Side-chain edits in a minibinder against a Treponema HAD family hydrolase

The target is a HAD family hydrolase from Treponema: MLTANIGDIQAVAFDIDGTLYKPLDLHARMMFHFFRFNQFFLQYGIVRSKIHDMGVLDDFYATQAEMLAKRIGCGIDAAKERLERIVYKGLSPFFESIPLCNHVEETFHALHDAGLKIALMSDFPPEQKGGLWGLRKYCDVLLGTETTGALKPSPHPFRVLAEKLGVSPEHILYVGNSVKYDVVGAKDAGMKAAHFEPRWRNLFGMSCRKADISFCDYRQLRKIVLQ

The starting minibinder is: MTQEERMKKTADSFKEILNILIKKIDDGEFDDNVLFELMAVIALSINLIAYARRSPKGSLDKKDIEELIELLKKVEKKLEEIAKAAKQ

Backbone model:
């Protein structure tokens, strides 16, 4: 797709949801779950949207639970239980049958063999994805941004990621599908950004110009990074 | 909480979500997740309006119904703009 000279890259970090697998595969599998708990998911979505715009929180999970409890009219412990049951544990089974995007595993394998550090960073706990489709063996760092006190696009989780990798941000390529959360967030933290744009977005002319790389096939990403 | 209060709280939540999604579209954040969320809240909003029309008076006031319809029309216009921008 696009060819770019991105300089000396020592680590490649990946978003998970919508980047390693196609969002439609999750949406189709979770459809009944979403509609069964539709009011909860709507309130949860509002809370998450607000948290994305907040700074670093002292206690992420307590703040999220408090905000949700107020909106749904329940106690904080009840909100925590519902978050665990409906979201954190509740969505986990759906990932077991979702296939990775084409060429993801071989790309991780090639990057690992080339001596690059590999990380996963997600606004949800990486353990929600179970065995991570067998990708765990290639990864040096797994980071849930919630544990840092802030969600993307805050620079804070990206700085924590760089610290855990032991690599300066300018030598990290961050790969994600969200312009705001992944591309802008990574660039604001001093990293290089690769935007994974599915084919249907290209058909609608929604290419991201803020990214250093745009790709729709992981073989393109591999070529650019390993060239 | 009464049925009327519950319906109003639901309508207020739909309006809030629609505005959040419209802002995401305006900020260039139209992706598969935004699309899924739009489809879900549009379906739920239409269902709420249909239920309110079949219920006795006082179920959801006219102002709330009109506001929901206006937001749905605004979403339609945003989607048309996206479709036009996708053309050569």
């Amino acid at each position: 797709m696009l060819t770019a000279n991105i300089g000396d890259i020592q680590a490649v970090a990946f978003d998970i949801d919508g980047t390693l697998y196609k969002p439609l595969d999750l949406h189709a599998r979770m459809m009944f779950h979403f509609f069964r708990f539709n009011q909860f998911f709507l309130q949860y979505g509002i809370v998450r949207s607000k948290i994305h715009d907040m700074g670093v929180l002292d206690d992420f999970y307590a703040t999220q639970a408090e905000m949700l409890a107020k909106r749904i009219g329940c106690g904080i412990d009840a909100a925590k239980e519902r978050l665990e049951r409906i979201v954190y544990k509740g969505l986990s089974p759906f990932f077991e049958s979702i296939p990775l995007c084409n060429h993801v595993e071989e790309t991780f394998h090639a990057l690992h063999d080339a001596g690059l550090k590999i990380a996963l960073m997600s606004d949800f706990p990486p353990e929600q994805k179970g065995g991570l489709w067998g990708l765990r063996k290639y990864c040096d760092v797994l980071l849930g941004t919630e544990t840092t006190g802030a969600l993307k696009p805050s620079p804070h989780p990206f700085r924590v990621l760089a610290e855990k990798l032991g690599v300066s941000p300018e030598h990290i390529l961050y790969v994600g599908n969200s312009v705001k959360y992944d591309v802008v967030g990574a660039k604001d933290a001093g990293m290089k950004a690769a935007h994974f744009e599915p084919r249907w977005r290209n058909l609608f002319g929604m290419s991201c110009r803020k990214a250093d790389i745009s790709f729709c096939d992981y073989r393109q990403l591999r070529k650019i990074v390993l060239q | 909480m009464t049925q009327e209060e519950r319906m109003k709280k639901t309508a207020d939540s739909f309006k809030e979500i629609l505005n959040i999604l419209i802002k995401k579209i305006d900020d260039g954040e139209f992706d598969d997740n935004v699309l899924f969320e739009l489809m879900a809240v549009i379906a739920l909003s239409i269902n709420l309006i249909a239920y309110a029309r079949r219920s006795p008076k006082g179920s959801l006031d006219k102002k709330d119904i009109e506001e929901l319809i206006e937001l749905l029309k605004k979403v339609e216009k945003k989607l048309e703009e996206i479709a036009k921008a996708a053309k050569q």

All structures and binding outcomes here are computed, not measured.

Step 1 makes I20V and A86Y in the binder, where Ile20 rests on target Ser49 and Ala86 on target Phe204. The variant is a poorer predicted binder than the start. It has no reliable docked pose, so the contacts cannot show which edit is responsible.

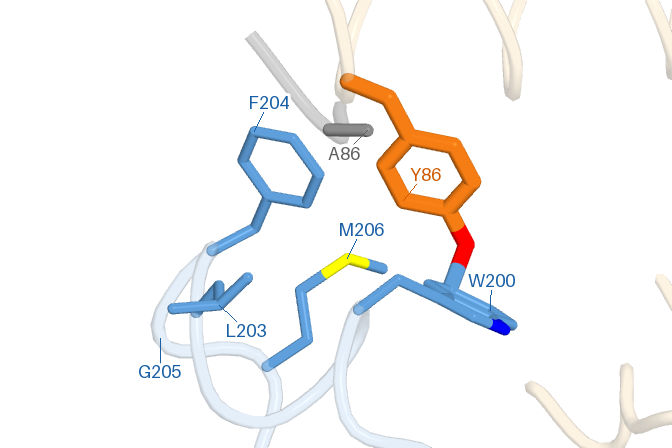
A86Y near target Trp200, Leu203 and Phe204, with the old side chain gray, the new one orange and target residues blue. The close-ups each come from a single predicted structure, whose polar contacts are dashed; the text goes by what most predictions agree on, which may be fewer bonds.

Step 2 is A86G alone, removing the methyl that meets target Phe204. Predicted binding is about the same, and the start remains the working design. Gly86 only grazes the target loop from Asn202 to Gly205, suggesting that the methyl contributes little.

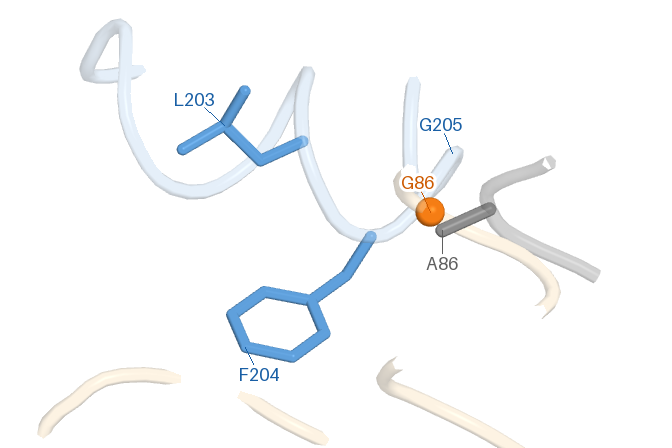
A86G beside target Leu203, Phe204 and Gly205.

Step 3 pairs T10S with I17R on binder helix 1. Thr10 brushes target Gln39, while Ile17 lies against target Leu42 and Ile46. The result is a poorer predicted binder, with no dependable pose. Putting a charge against those hydrophobic residues is a plausible cause, though the edits are not separated.

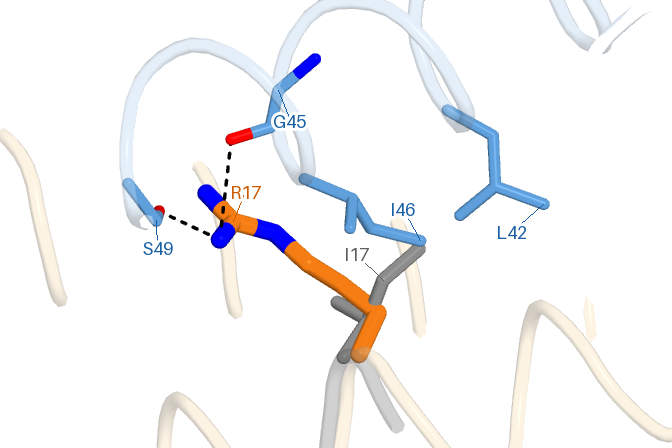
I17R near target Leu42, Ile46 and Ser49.

Step 4 combines K9H and D32E. Binder Lys9 hydrogen-bonds to the backbone of target Arg71, and Asp32, on binder helix 2, touches target Pro23 and Trp200, hydrogen-bonding to the latter. This is a better predicted binder and becomes the working design. His9 and Glu32 keep the same partners, so the contacts do not explain the gain.

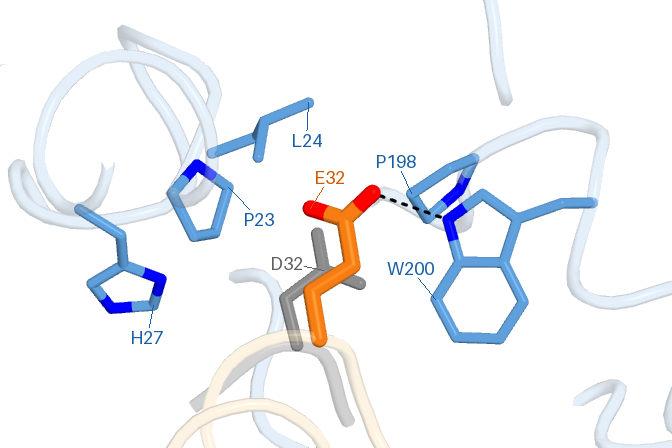
D32E near target Pro23, His27 and Trp200.

Step 5 makes E16D and I20K. Binder Glu16 lies on target Ile46 and forms salt bridges with target Lys50 and Arg71; binder Ile20 touches target Ile46 and Ser49. A much poorer predicted binder results, without a trustworthy pose. Aspartate may be too short for the bridges, and the new lysine may be repelled by the nearby positive charges.

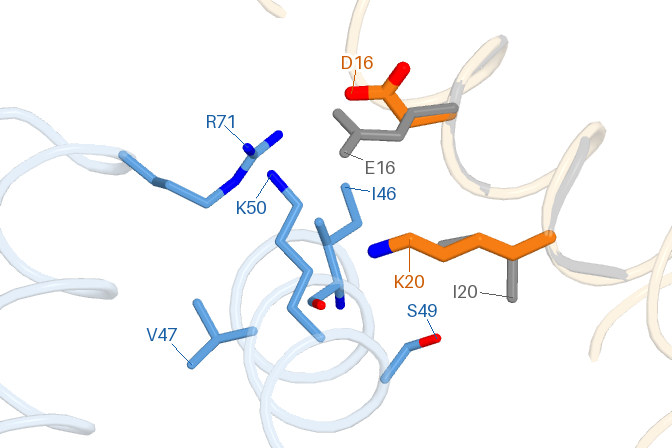
E16D and I20K laid onto the earlier design's pose, near target Ile46, Ser49, Lys50 and Arg71.

Step 6, E16F, replaces only that bridging glutamate. The variant is a far poorer predicted binder and cannot be placed with confidence. Phenylalanine could cover target Ile46 but cannot form salt bridges, which points to the carboxylate as important.

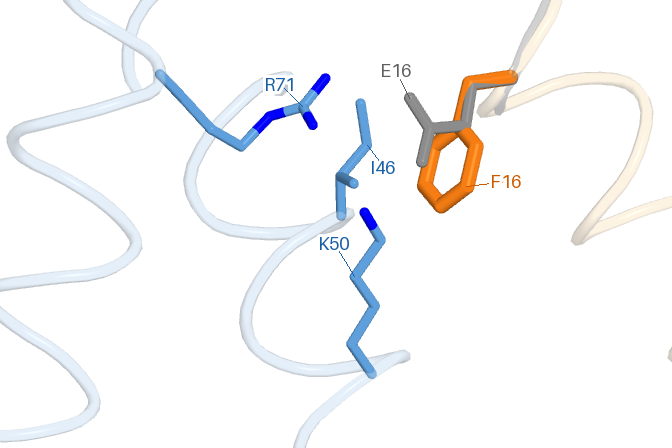
E16F laid onto the earlier design's pose, beside target Ile46, Lys50 and Arg71.

Step 7 is H9E, at the binder histidine that hydrogen-bonds to the backbone of target Arg71. It gives a poorer predicted binder. Glu9 makes no consistent contact, perhaps because lysine and histidine can donate a hydrogen bond to a backbone carbonyl and a carboxylate cannot.

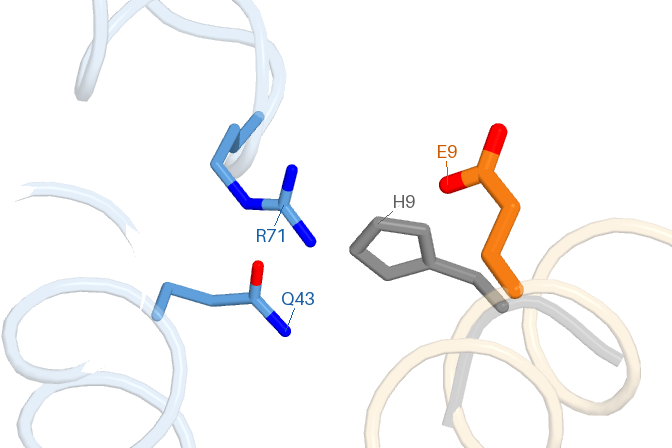
H9E near target Gln43 and Arg71.

Step 8 joins E16D with K24N. Binder Glu16 bridges target Lys50 and Arg71, whereas binder Lys24 only skims target Tyr181. The pair makes a much poorer predicted binder, with no reliable pose. E16D is shared with step 5, which hints that reach matters as well as charge, although neither step isolates it.

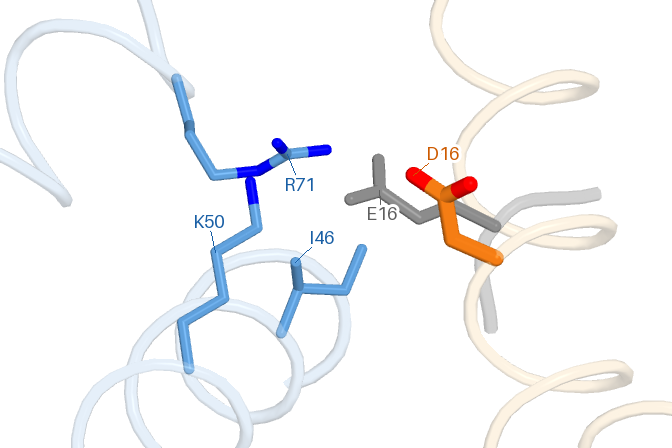
E16D beside target Ile46, Lys50 and Arg71.

Step 9 is A40F on binder helix 2, where the alanine touches target Phe34. The variant is a better predicted binder and is carried forward. Phe40 reaches target Phe34, Phe35 and Asn38, and binder Ser13 now also meets target Leu42. The ring probably fills space along this aromatic patch that a methyl leaves empty.

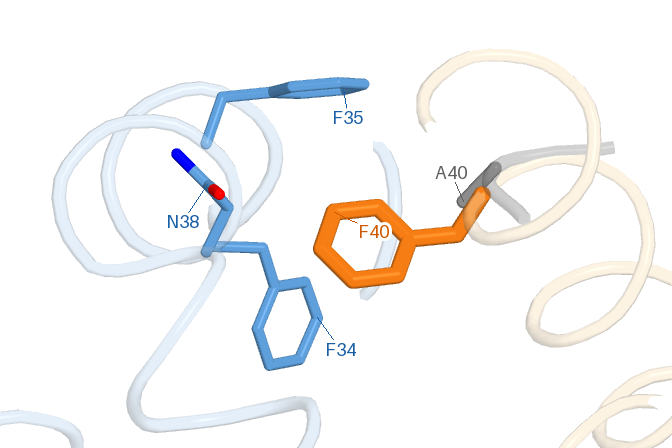
A40F with target Phe34, Phe35 and Asn38.

Step 10 makes F36Y and K78V. Binder Phe36 sits against target His27, Met31 and Phe34, while Lys78, on binder helix 3, has no lasting contact. This is a far poorer predicted binder than the working design. Tyr36 touches target Leu24 and His27 but leaves Met31 and Phe34, and Val78 stays unengaged. The hydroxyl may be displacing the ring from a hydrophobic site, though K78V could contribute.

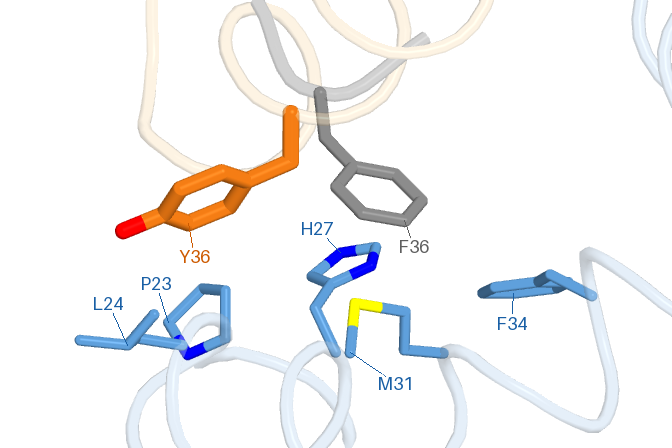
F36Y among target Leu24, His27, Met31 and Phe34.

Step 11 changes both binder rings that meet target Phe34, through F36W and F40A. The outcome is a poorer predicted binder. Trp36 keeps target His27 and Phe34 but loses Met31, Ala40 reaches only Phe34, and binder Ser13 leaves target Leu42. Undoing step 9 could account for this, so the tryptophan's own effect is unclear.

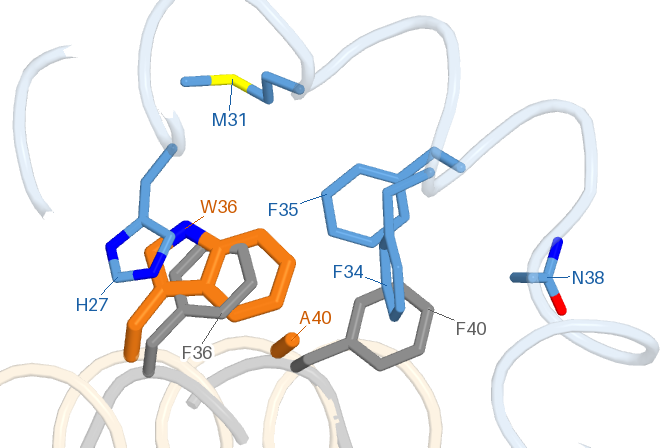
F36W and F40A near target His27, Met31, Phe34, Phe35 and Asn38.

Step 12 combines H9E and A86E, at the binder's contacts with the target's Arg71 backbone and Phe204 respectively. Together they give a much poorer predicted binder. Glu9 again loses the hydrogen bond and Glu86 meets target Leu203. Binder Phe30 and Ile82 pick up target Phe204, while binder Ser13 loses target Leu42. The drop exceeds that of step 7, so a charge beside this hydrophobic loop may add a penalty.

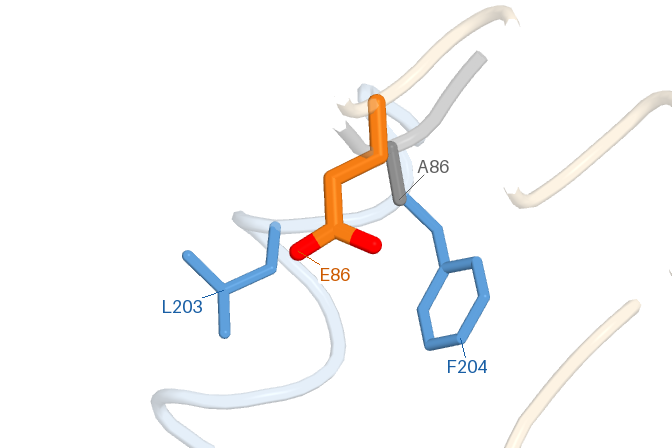
A86E beside target Leu203 and Phe204.

Step 13 makes E29M and F36V. Glu29, in a binder loop, touches target Lys180, and binder Phe36 covers target His27, Met31 and Phe34. The variant is a far poorer predicted binder. Its pose shifts: Met29 adds target Tyr181, Val36 retains only His27, and the contacts of binder Ser13 with target Leu42 and binder Phe40 with target Asn38 disappear. Valine is probably too small, but the lost charge at position 29 may matter too.

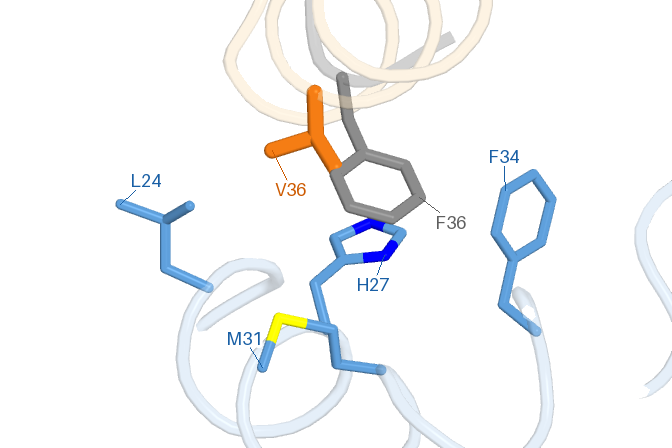
F36V among target Leu24, His27, Met31 and Phe34.

Step 14 is E16Y, at the binder glutamate paired with target Lys50 and Arg71. It yields a poorer predicted binder. Tyr16 lies against target Ile46 and Lys50 without salt bridges. Binder His9, Ser13 and Gly28 gain contacts with target Gln43, Arg71 and Arg201 respectively, while binder Ile17 and Ile20 lose target Leu42 and Ser49. Packing apparently does not replace the charge pairing.

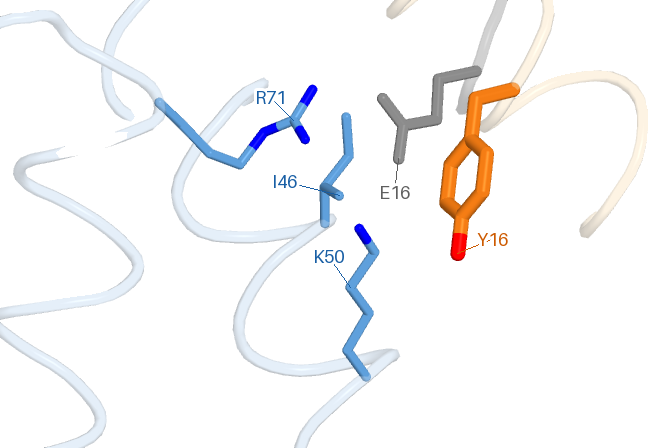
E16Y beside target Ile46, Lys50 and Arg71.

Step 15, E16K, reverses the charge of the same bridging residue. This is a much poorer predicted binder, and no convincing pose emerges. Repulsion from target Lys50 and Arg71 likely compounds the loss of the bridges.

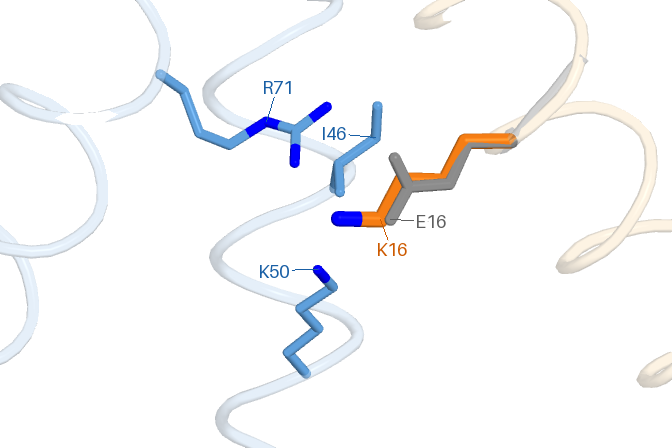
E16K laid onto the earlier design's pose, near target Ile46, Lys50 and Arg71.

Step 16 pairs T10I with F36Y. In the working design, Thr10 hydrogen-bonds to target Gln39 and Phe36 contacts target His27, Met31 and Phe34. A far poorer predicted binder results. Ile10 touches Gln39 without the hydrogen bond, Tyr36 sits on target Pro23, Leu24 and His27, and binder Asn33 loses its hydrogen bond to His27. The resemblance to step 10 implicates tyrosine without isolating it.

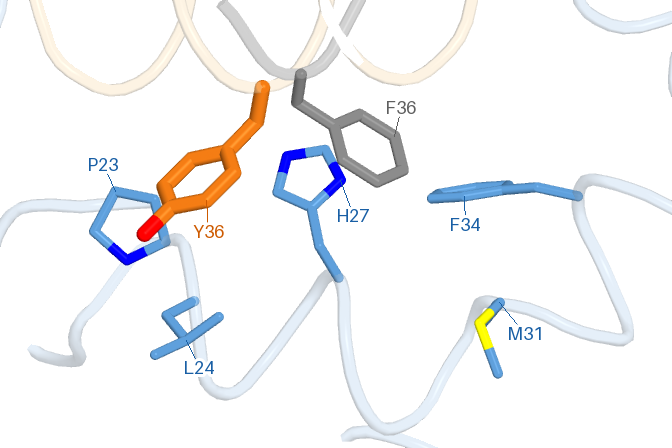
F36Y with target Pro23, Leu24, His27, Met31 and Phe34.

Step 17 makes S13F and E29I. Binder Ser13 touches target Leu42 and hydrogen-bonds to target Gln43, and binder Glu29 leans on target Lys180. The variant is a much poorer predicted binder, lacking a dependable pose. A ring may not fit where serine sits, though either edit could be responsible.

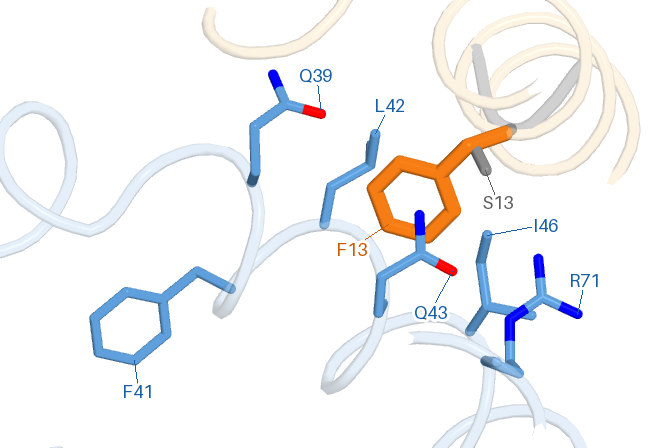
S13F laid onto the earlier design's pose, near target Leu42, Gln43, Ile46 and Arg71.

Step 18 combines F14L and E32I. Binder Phe14 rests on target Leu42, and binder Glu32 touches target Pro23 and Trp200, with a hydrogen bond to the tryptophan. This is a far better predicted binder and becomes the working design. Leu14 keeps Leu42, while Ile32 lies against target Pro23 and Phe204. Binder His9 adds target Gln43, binder Ser13 hydrogen-bonds to target Arg71, and binder Phe36 trades target Phe34 for Leu24. A nonpolar side chain may suit the Pro23 region better than a carboxylate, but the gain belongs to the pair.

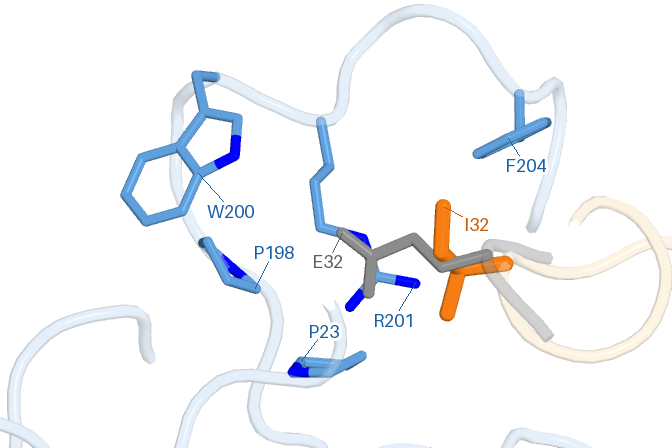
E32I near target Pro23, Trp200 and Phe204.

The best design is that of step 18, with K9H, F14L, D32I and A40F relative to the start. It is a far better predicted binder than the start, with a confidently modelled interface: MTQEERMKHTADSLKEILNILIKKIDDGEFDINVLFELMFVIALSINLIAYARRSPKGSLDKKDIEELIELLKKVEKKLEEIAKAAKQ

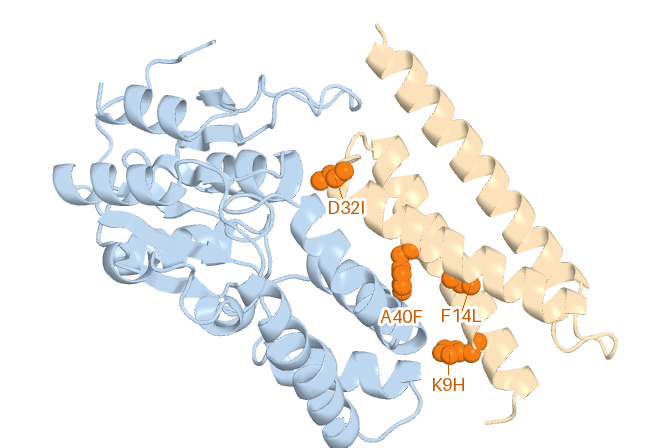
The final complex, with the target pale blue, the binder pale orange and side chains that differ from the start as orange spheres.

On binder helix 1, the predictions favor glutamate at position 16, reaching target Lys50 and Arg71, and a hydrogen-bond donor at 9 for the Arg71 backbone. With less direct support, they favor small polar residues at 10 and 13, facing target Gln39 and Gln43, and aliphatic ones at 14, 17 and 20, along target Leu42, Ile46 and Ser49.

On binder helix 2, they favor phenylalanine at 40 against target Phe34 and Phe35. Paired edits also point to phenylalanine at 36 by target His27, isoleucine at 32 against target Pro23 and Phe204, and glutamate at loop position 29, which forms a salt bridge with target Lys180 in the final model.

The predictions argue against aromatic or positive residues at binder position 16 and glutamate at 9. Less certainly, they disfavor aspartate at 16, bulk at 13, positive charge at 17 or 20, tyrosine or valine at 36, and large or acidic residues at 86.